# A minibinder on the surface of ribosomal protein uL23

The surface we are looking at has a nonpolar patch where helices meet strands, a stretch of accessible backbone beside it, and a tyrosine-bearing strand further along. It belongs to large ribosomal subunit protein uL23 from unclassified Gammaproteobacteria, and a 77-residue minibinder covers it, mainly with its first helix and its loops.

Here is the target: MKKEKLLKILLAPHLSEKTAAISGQYVFQVAKSANKLDIKAAVEELFKVTVKAVNVINIKGANAIKMGRKTGRYASWKKAYVVLNAGQEIQLS

And here is the starting binder: SKEREERLVALMKRHMKDSLDFQRDMMERGLLEDDGSMNQRFDPETGKLEMKAYLKSLEAQRMFDEAKAALEAKLEQ

Computed backbone of the complex, before any changes:
């Protein structure tokens, strides 16, 4: 798979206090059309690691409302939890 | 080409690092929750990271927008 297609799968990292304390587990925002195999391939190729598991959750969008008025909208998005094999890390900082 | 692909990957990794640092700062300041209240998207064609959040108060929204503008200025050098 070409790296440009992989970049369209992984949209952004997501900071989670739960996973910040767990080595080898990472959270990403991913394309809504991406399946677990796409996400696994993207993480493995882009970060040169071996992925043990991928779990996905769809997050429903919502209107942003302030004092009874709509101020914007949060789009729906897909959250991916990526677990690496033991001893592997993604170096983002 | 392969060179373009490698440049885009490096740019994506830089933006992901900057996004994590920004999210951490916003959460420490009480502006974001650990619930995905900020939408983000890296655009490989422009090389830019788009970020958006709608906060509950005008003061919080102003603080978020100011921090975002500072990050964007940093990314432009």
């Amino acid at each position: 798979m070409k790296k440009e297609k992989l970049l369209k799968i992984l949209l952004a990292p997501h900071l989670s206090e739960k996973t910040a304390a767990i080595s080898g587990q990472y959270v990403f925002q991913v394309a809504k059309s991406a399946n677990k195999l796409d996400i696994k391939a993207a993480v493995e190729e882009l970060f040169k690691v071996t992925v043990k598991a991928v779990n996905v959750i769809n997050i429903k969008g919502a209107n942003a409302i302030k004092m009874g008025r709509k101020t914007g909208r949060y789009a729906s998005w897909k959250k991916a939890y990526v677990v690496l094999n033991a001893g592997q890390e993604i170096q983002l900082s | 080409s392969k060179e373009r692909e490698e440049r885009l990957v490096a740019l994506m990794k830089r933006h992901m690092k900057d996004s994590l640092d920004f999210q951490r700062d916003m959460m420490e300041r009480g502006l974001l929750e650990d619930d995905g209240s900020m939408n983000q998207r890296f655009d490989p064609e422009t090389g830019k990271l788009e970020m958006k959040a709608y906060l509950k108060s005008l003061e919080a929204q102003r603080m978020f927008d100011e921090a975002k503008a500072a990050l964007e200025a940093k990314l432009e050098q």

Every structure and outcome is computed rather than measured, with each effect judged by comparing how predicted interfaces score. Each trial mutates the best binder so far, which we call the template, and is compared with it.

## Around the target's accessible backbone

Trial 1 combines p.Gln23Tyr, in the binder's first helix, with p.Gln40His, in a loop. Both glutamines hydrogen-bond to the backbone of target Pro13; Gln23 also bonds to and lies against target Leu15, while Gln40 touches target Ala12. The pair ranks lower, so the template stays. The variant cannot be placed on the target with confidence, and we can only suspect that the lost amides matter.

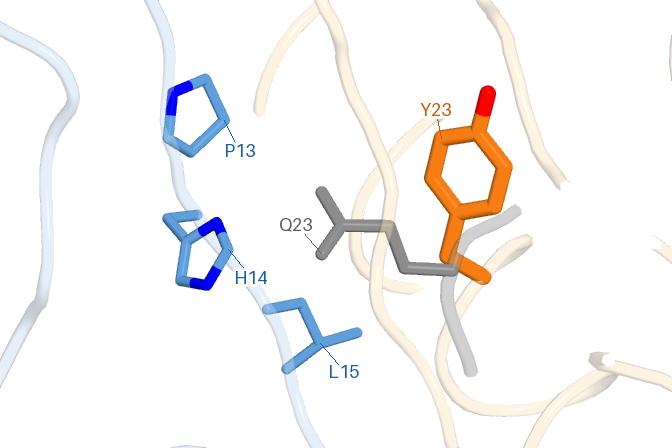
Here is p.Gln23Tyr by target Pro13, His14 and Leu15, with the old side chain gray, the new one orange and target residues blue. Only one of the repeated predictions is pictured each time, with dashes for its possible hydrogen bonds; some don't hold up in repeat predictions, and the text doesn't count them.

Trial 2 brings p.Asn39Glu and p.Leu58Glu. The loop asparagine bonds to the backbone of target Ala75, and the leucine, in the second helix, grazes target Lys66. The combination is predicted to be neutral and is not kept. Binder Glu39 retains the bond and adds contact with target Tyr74, while Glu58 has no lasting partner. Both sites may be tolerant, or their effects may cancel.

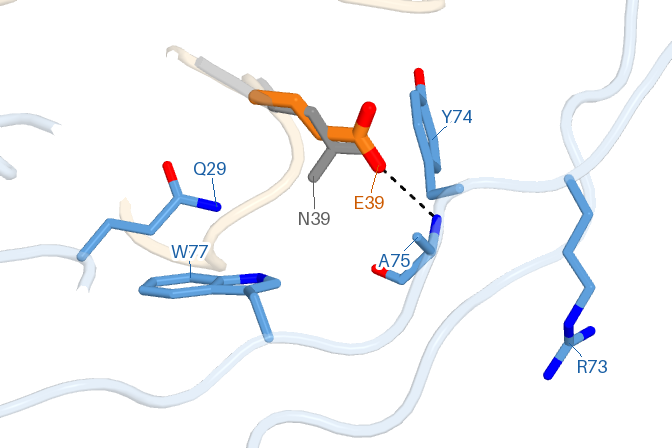
We see p.Asn39Glu near target Gln29, Tyr74, Ala75 and Trp77.

Trial 3 is p.His15Phe, at a first-helix position where histidine makes no consistent contact. Computed binding goes up, and this becomes the template. The new ring rests on target Ala12 and Pro13, probably shielding their nonpolar surface better than a polar histidine does. That apparently outweighs losses elsewhere, including a backbone bond between binder Phe42 and target Leu11.

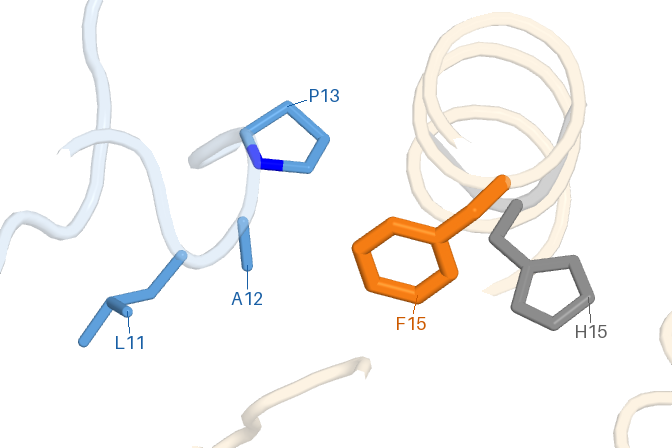
This is p.His15Phe beside target Leu11, Ala12 and Pro13.

## The binder's loops and the target's Tyr74 strand

Trial 4 joins p.Gly36Asn, in a loop, with p.Leu58Met, in the second helix. Neither old residue touches the target steadily in this template. The calculation favors the pair, and both carry forward. Asn36 only brushes target His14, as Met58 does target Lys66, while binder Tyr54 gains a bond to the backbone of target Arg73. The benefit may be indirect, and we cannot assign it to either mutation.

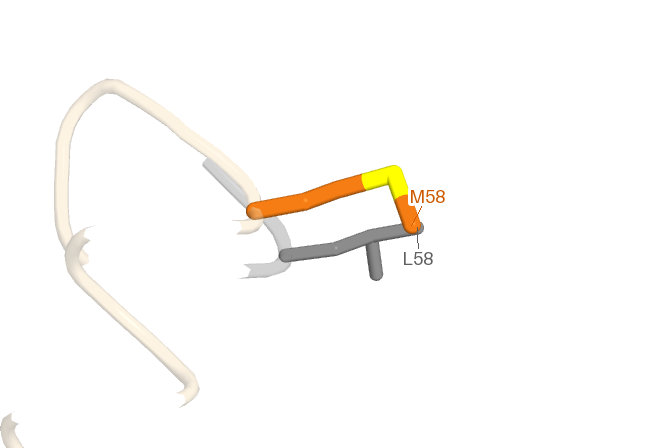
For p.Leu58Met, no target residue is close enough to draw.

In trial 5, p.Ser37Pro replaces a loop serine that leans on target Tyr74. The result is superior by the score and becomes the template. Proline keeps that contact, and neighboring binder Met38 regains a backbone bond to target Gln29, although the bond to target Arg73 goes. Proline restricts backbone rotation, so it plausibly holds this loop in a shape that fits.

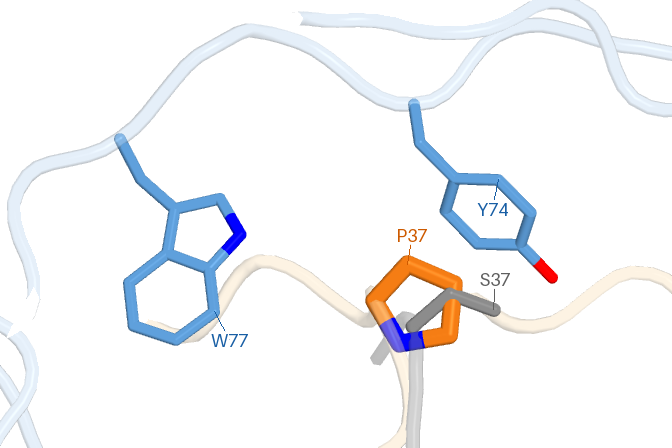
Target Tyr74 and Trp77 appear with p.Ser37Pro.

Trial 6 makes p.Tyr54Asn. This loop tyrosine spreads across target Ala64 and Thr71 through Tyr74, and its backbone bonds to that last residue. The mutation is predicted to be deleterious and is dropped. Asparagine keeps the contacts with target Tyr74 and bonds to the backbone of target Asn63, but gives up the remaining packing. A new hydrogen bond seems a poor exchange for a broad aromatic surface.

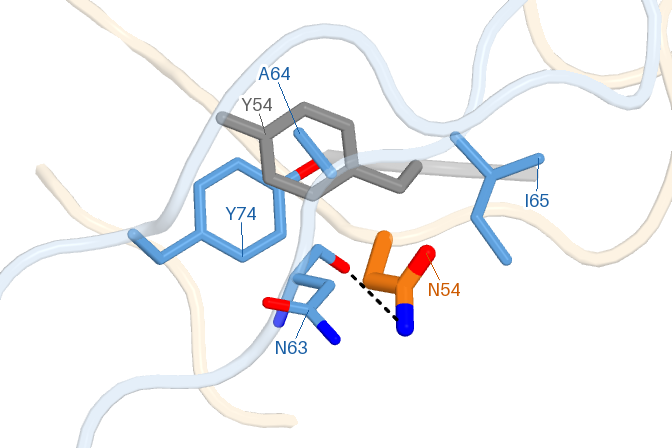
With the old binder laid onto the new pose, p.Tyr54Asn appears by target Asn63, Ala64, Ile65 and Tyr74.

## The nonpolar patch and its rim

Trial 7 alters the first helix with p.Arg4Tyr and p.Met16Ile. The arginine forms a salt bridge with target Glu4, and the methionine nestles among target Leu10, Ala12, Pro13, Phe28 and Phe47. Computed binding goes down sharply, and we keep the template. Tyr4 hardly reaches the glutamate; Ile16 touches target Pro13, Phe47 and Leu92 but misses the rest of the patch. Either the lost charge pair or the shorter, branched side chain could be responsible.

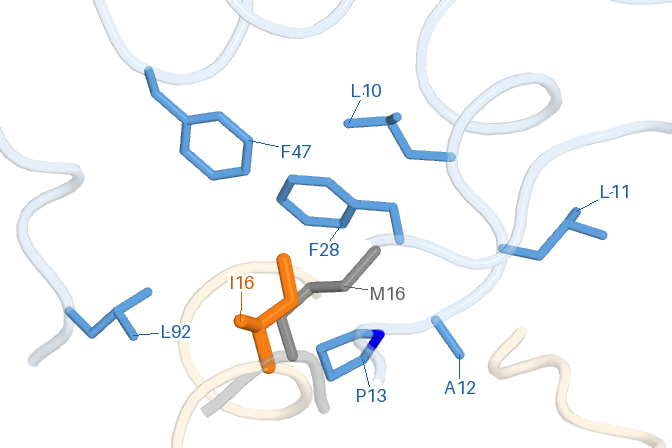
Around p.Met16Ile are target residues including Leu10, Pro13, Phe28, Phe47 and Leu92.

Trial 8, p.Arg41Asp, changes a strand residue that lies against target Leu11. It ranks far lower and is set aside. Aspartate finds no stable contact, and binder Asp35 loses its bond to target His14. Arginine's long hydrocarbon stem probably supplies packing that a short acid cannot, though the charge reversal may also matter.

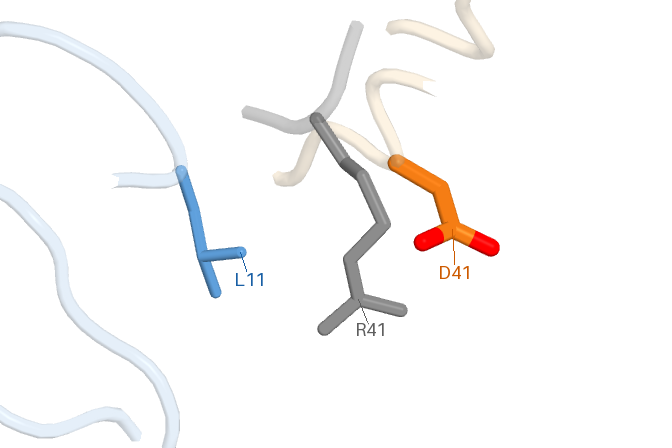
Here p.Arg41Asp is drawn with target Leu11.

Trial 9 pairs p.Val9Ile with p.Ala53Ser. The first-helix valine touches target Lys3 and Leu46, and the loop alanine skims target Tyr74. The calculation strongly disfavors the pair, so neither is retained. Ile9 adds target Leu7 to its contacts, and Ser53 still skims the tyrosine. Those local contacts do not explain the drop, though others slip, including that of binder Met16 with target Phe47.

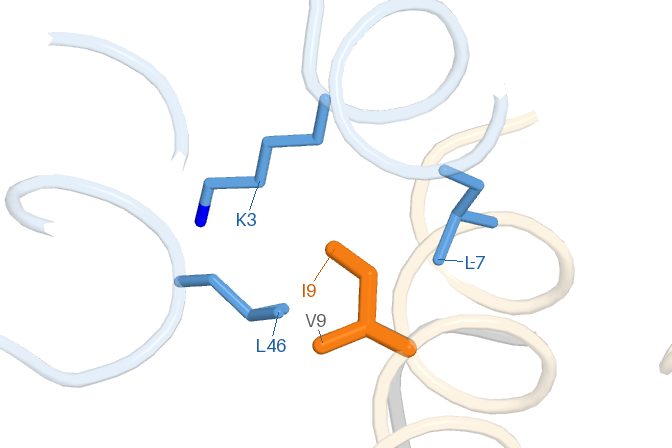
We see p.Val9Ile among target Lys3, Leu7 and Leu46.

## Polar contacts across the interface

Trial 10 is p.Gln23Arg, replacing the glutamine that bonds to the backbone of target Pro13 and Leu15. The variant is far inferior by the score, and the template stands. Arginine still touches target Leu15 but makes neither bond. An amide can both donate and accept hydrogen bonds, whereas the longer arginine side chain only donates, which likely suits this backbone poorly.

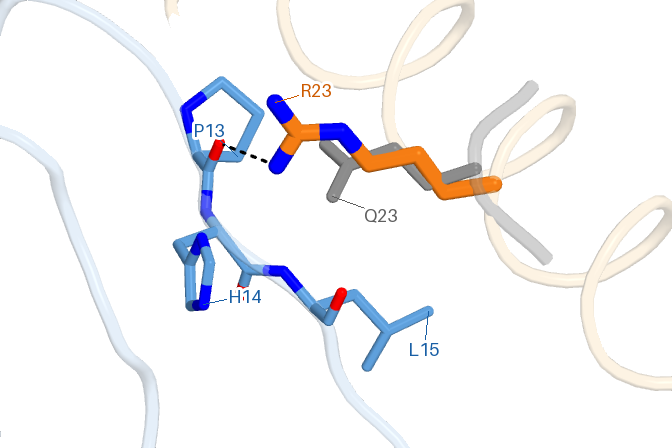
Target Pro13, His14 and Leu15 accompany p.Gln23Arg.

Trial 11 introduces p.Lys52Tyr, where a loop lysine lightly touches target Tyr74. It ranks lower and is not adopted. The new tyrosine settles on nothing in the target, and binder Leu20 loses contact with target Leu92. The contacts offer no clear cause.

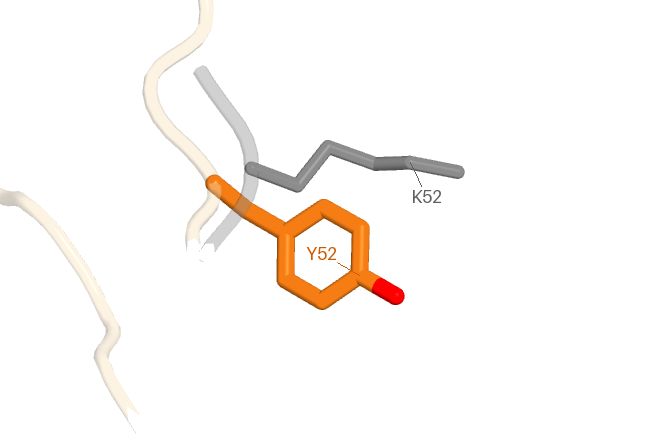
This view of p.Lys52Tyr has no target residue within drawing distance.

Trial 12 makes two loop mutations, p.Asp34Gln and p.Gln40Val. The aspartate bonds to the backbone of target Glu17, close to that residue's like charge. The glutamine touches target Ala12 and bonds with target Pro13 and Gln29. Together they are predicted to be strongly deleterious, and both are discarded. Gln34 and Val40 keep their packing but none of those hydrogen bonds. Any relief from charge repulsion seems outweighed, although we cannot separate the two mutations.

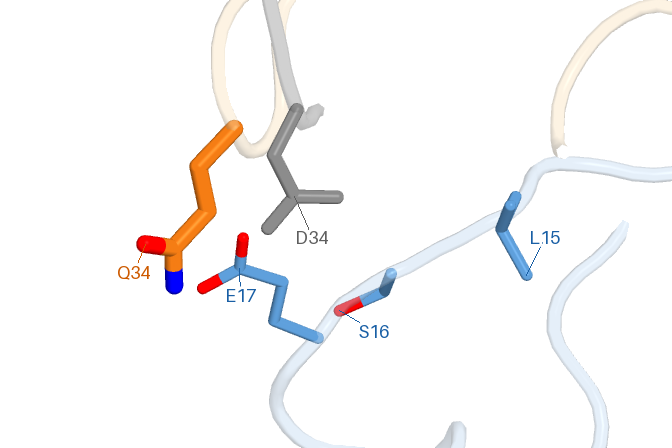
Here is p.Asp34Gln alongside target Leu15, Ser16 and Glu17.

Trial 13 couples p.Lys17Trp with p.Met38Glu. The first-helix lysine just reaches target Leu92 and Ser93, and the loop methionine bonds through its backbone to target Gln29. This design ranks much lower, leaving the template in place. No reliable bound arrangement emerges, so we cannot tell whether the bulky ring, the new charge or both are at fault.

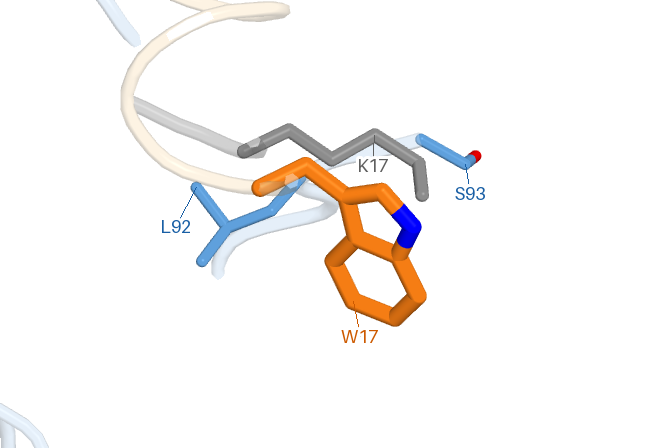
Target Leu92 and Ser93 are shown with p.Lys17Trp.

Trial 14, p.Gln23Met, returns to the glutamine that bonds to the backbone of target Pro13 and Leu15. Computed binding goes down steeply, and the glutamine stays. Methionine lies against both target residues but bonds to neither. With the arginine result, and consistent with the paired tyrosine trial, this suggests that filling the space is not enough and the amide itself matters.

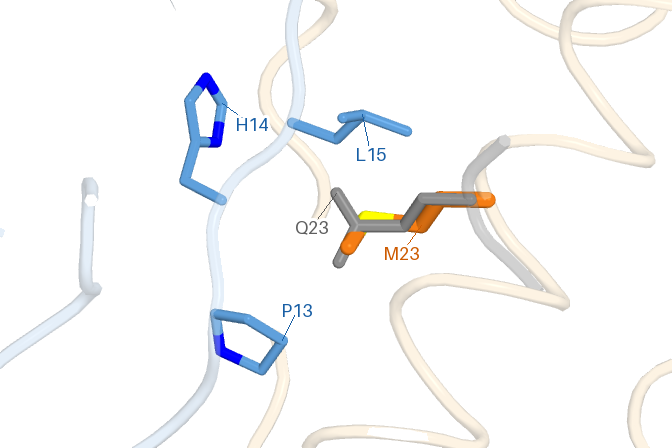
We see p.Gln23Met next to target Pro13, His14 and Leu15.

## The first helix and an outer loop

Trial 15 makes p.Met27His, one helical turn further on, where methionine rests against target Leu15 and Glu17. It is heavily disfavored by the calculation and left behind. Histidine touches and hydrogen-bonds to the glutamate but leaves the leucine, while binder Asp34 and Asp35 lose bonds to target Glu17 and His14, respectively. The new bond appears to cost both nonpolar packing and part of the neighboring network.

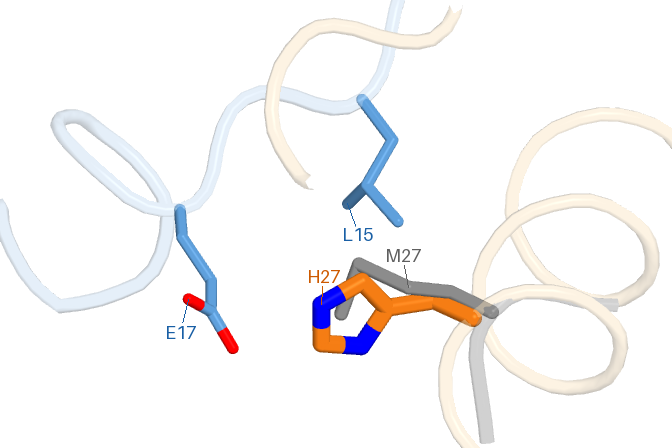
This is p.Met27His with target Leu15 and Glu17.

In trial 16, p.Lys56Leu replaces a loop lysine whose backbone bonds to target Lys66. By the score it is much inferior, so the template is unchanged. Leucine has no persistent contact, the binder shifts on the target, and several first-helix contacts disappear. A side chain may influence where its own backbone sits, which could explain how a main-chain bond is lost.

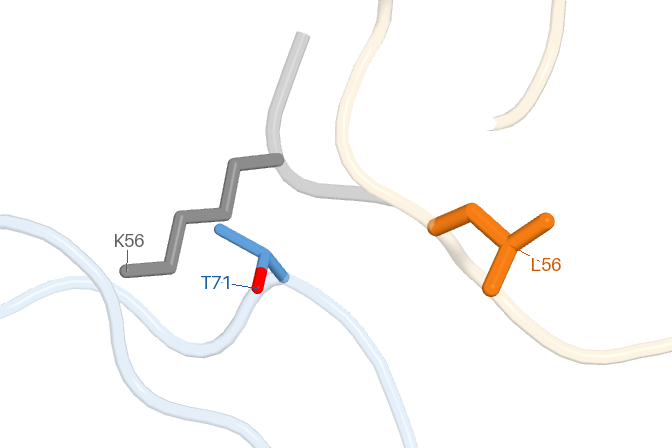
Target Thr71 appears near p.Lys56Leu, with the old binder overlaid on the new pose.

Trial 17 is p.Phe15Ile, exchanging the first-helix ring that covers target Ala12 and Pro13. The variant ranks far lower and is not carried forward. Isoleucine, like the original histidine, fails to hold a contact with the target. Being nonpolar or being a ring thus seems insufficient alone; phenylalanine offers both reach and a nonpolar face.

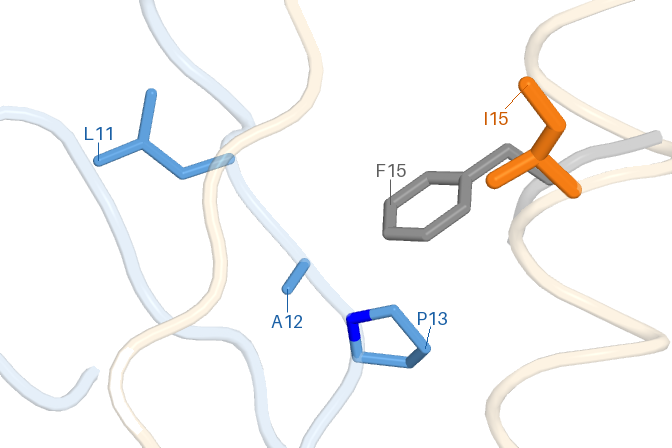
Here p.Phe15Ile is shown by target Leu11, Ala12 and Pro13.

## The interface as a whole

The best design is the template from trial 5, carrying p.His15Phe, p.Gly36Asn, p.Ser37Pro and p.Leu58Met. It ranks far higher than the start, and its interface is predicted with confidence.

Its sequence is: SKEREERLVALMKRFMKDSLDFQRDMMERGLLEDDNPMNQRFDPETGKLEMKAYLKSMEAQRMFDEAKAALEAKLEQ

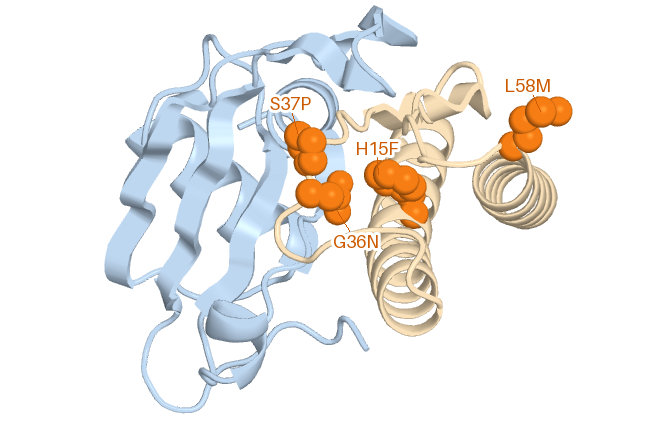
The final complex shows the target in pale blue and the binder in pale orange, with side chains that differ from the start as orange spheres.

So what does this target want? Along the binder's first helix, the predictions favor nonpolar side chains with reach: phenylalanine at 15 over target Ala12 and Pro13, and methionine at 27 against target Leu15. Binder Met16 in the nonpolar patch and Arg4 opposite target Glu4 also look worth keeping, though they are only tested together.

For the target's accessible backbone, the predictions favor glutamine at binder position 23 and, on evidence from paired mutations, at 40, with the hydrogen bonds of binder Asp34 and Asp35 intact. Elsewhere in the binder they favor proline at 37, a long arginine at 41, a broad tyrosine at 54, and the existing lysines at 52 and 56.

They disfavor removing amides that bond to target backbone, trading broad packing for an isolated hydrogen bond, and placing hydrophobic side chains in loop positions where they find nothing to rest on.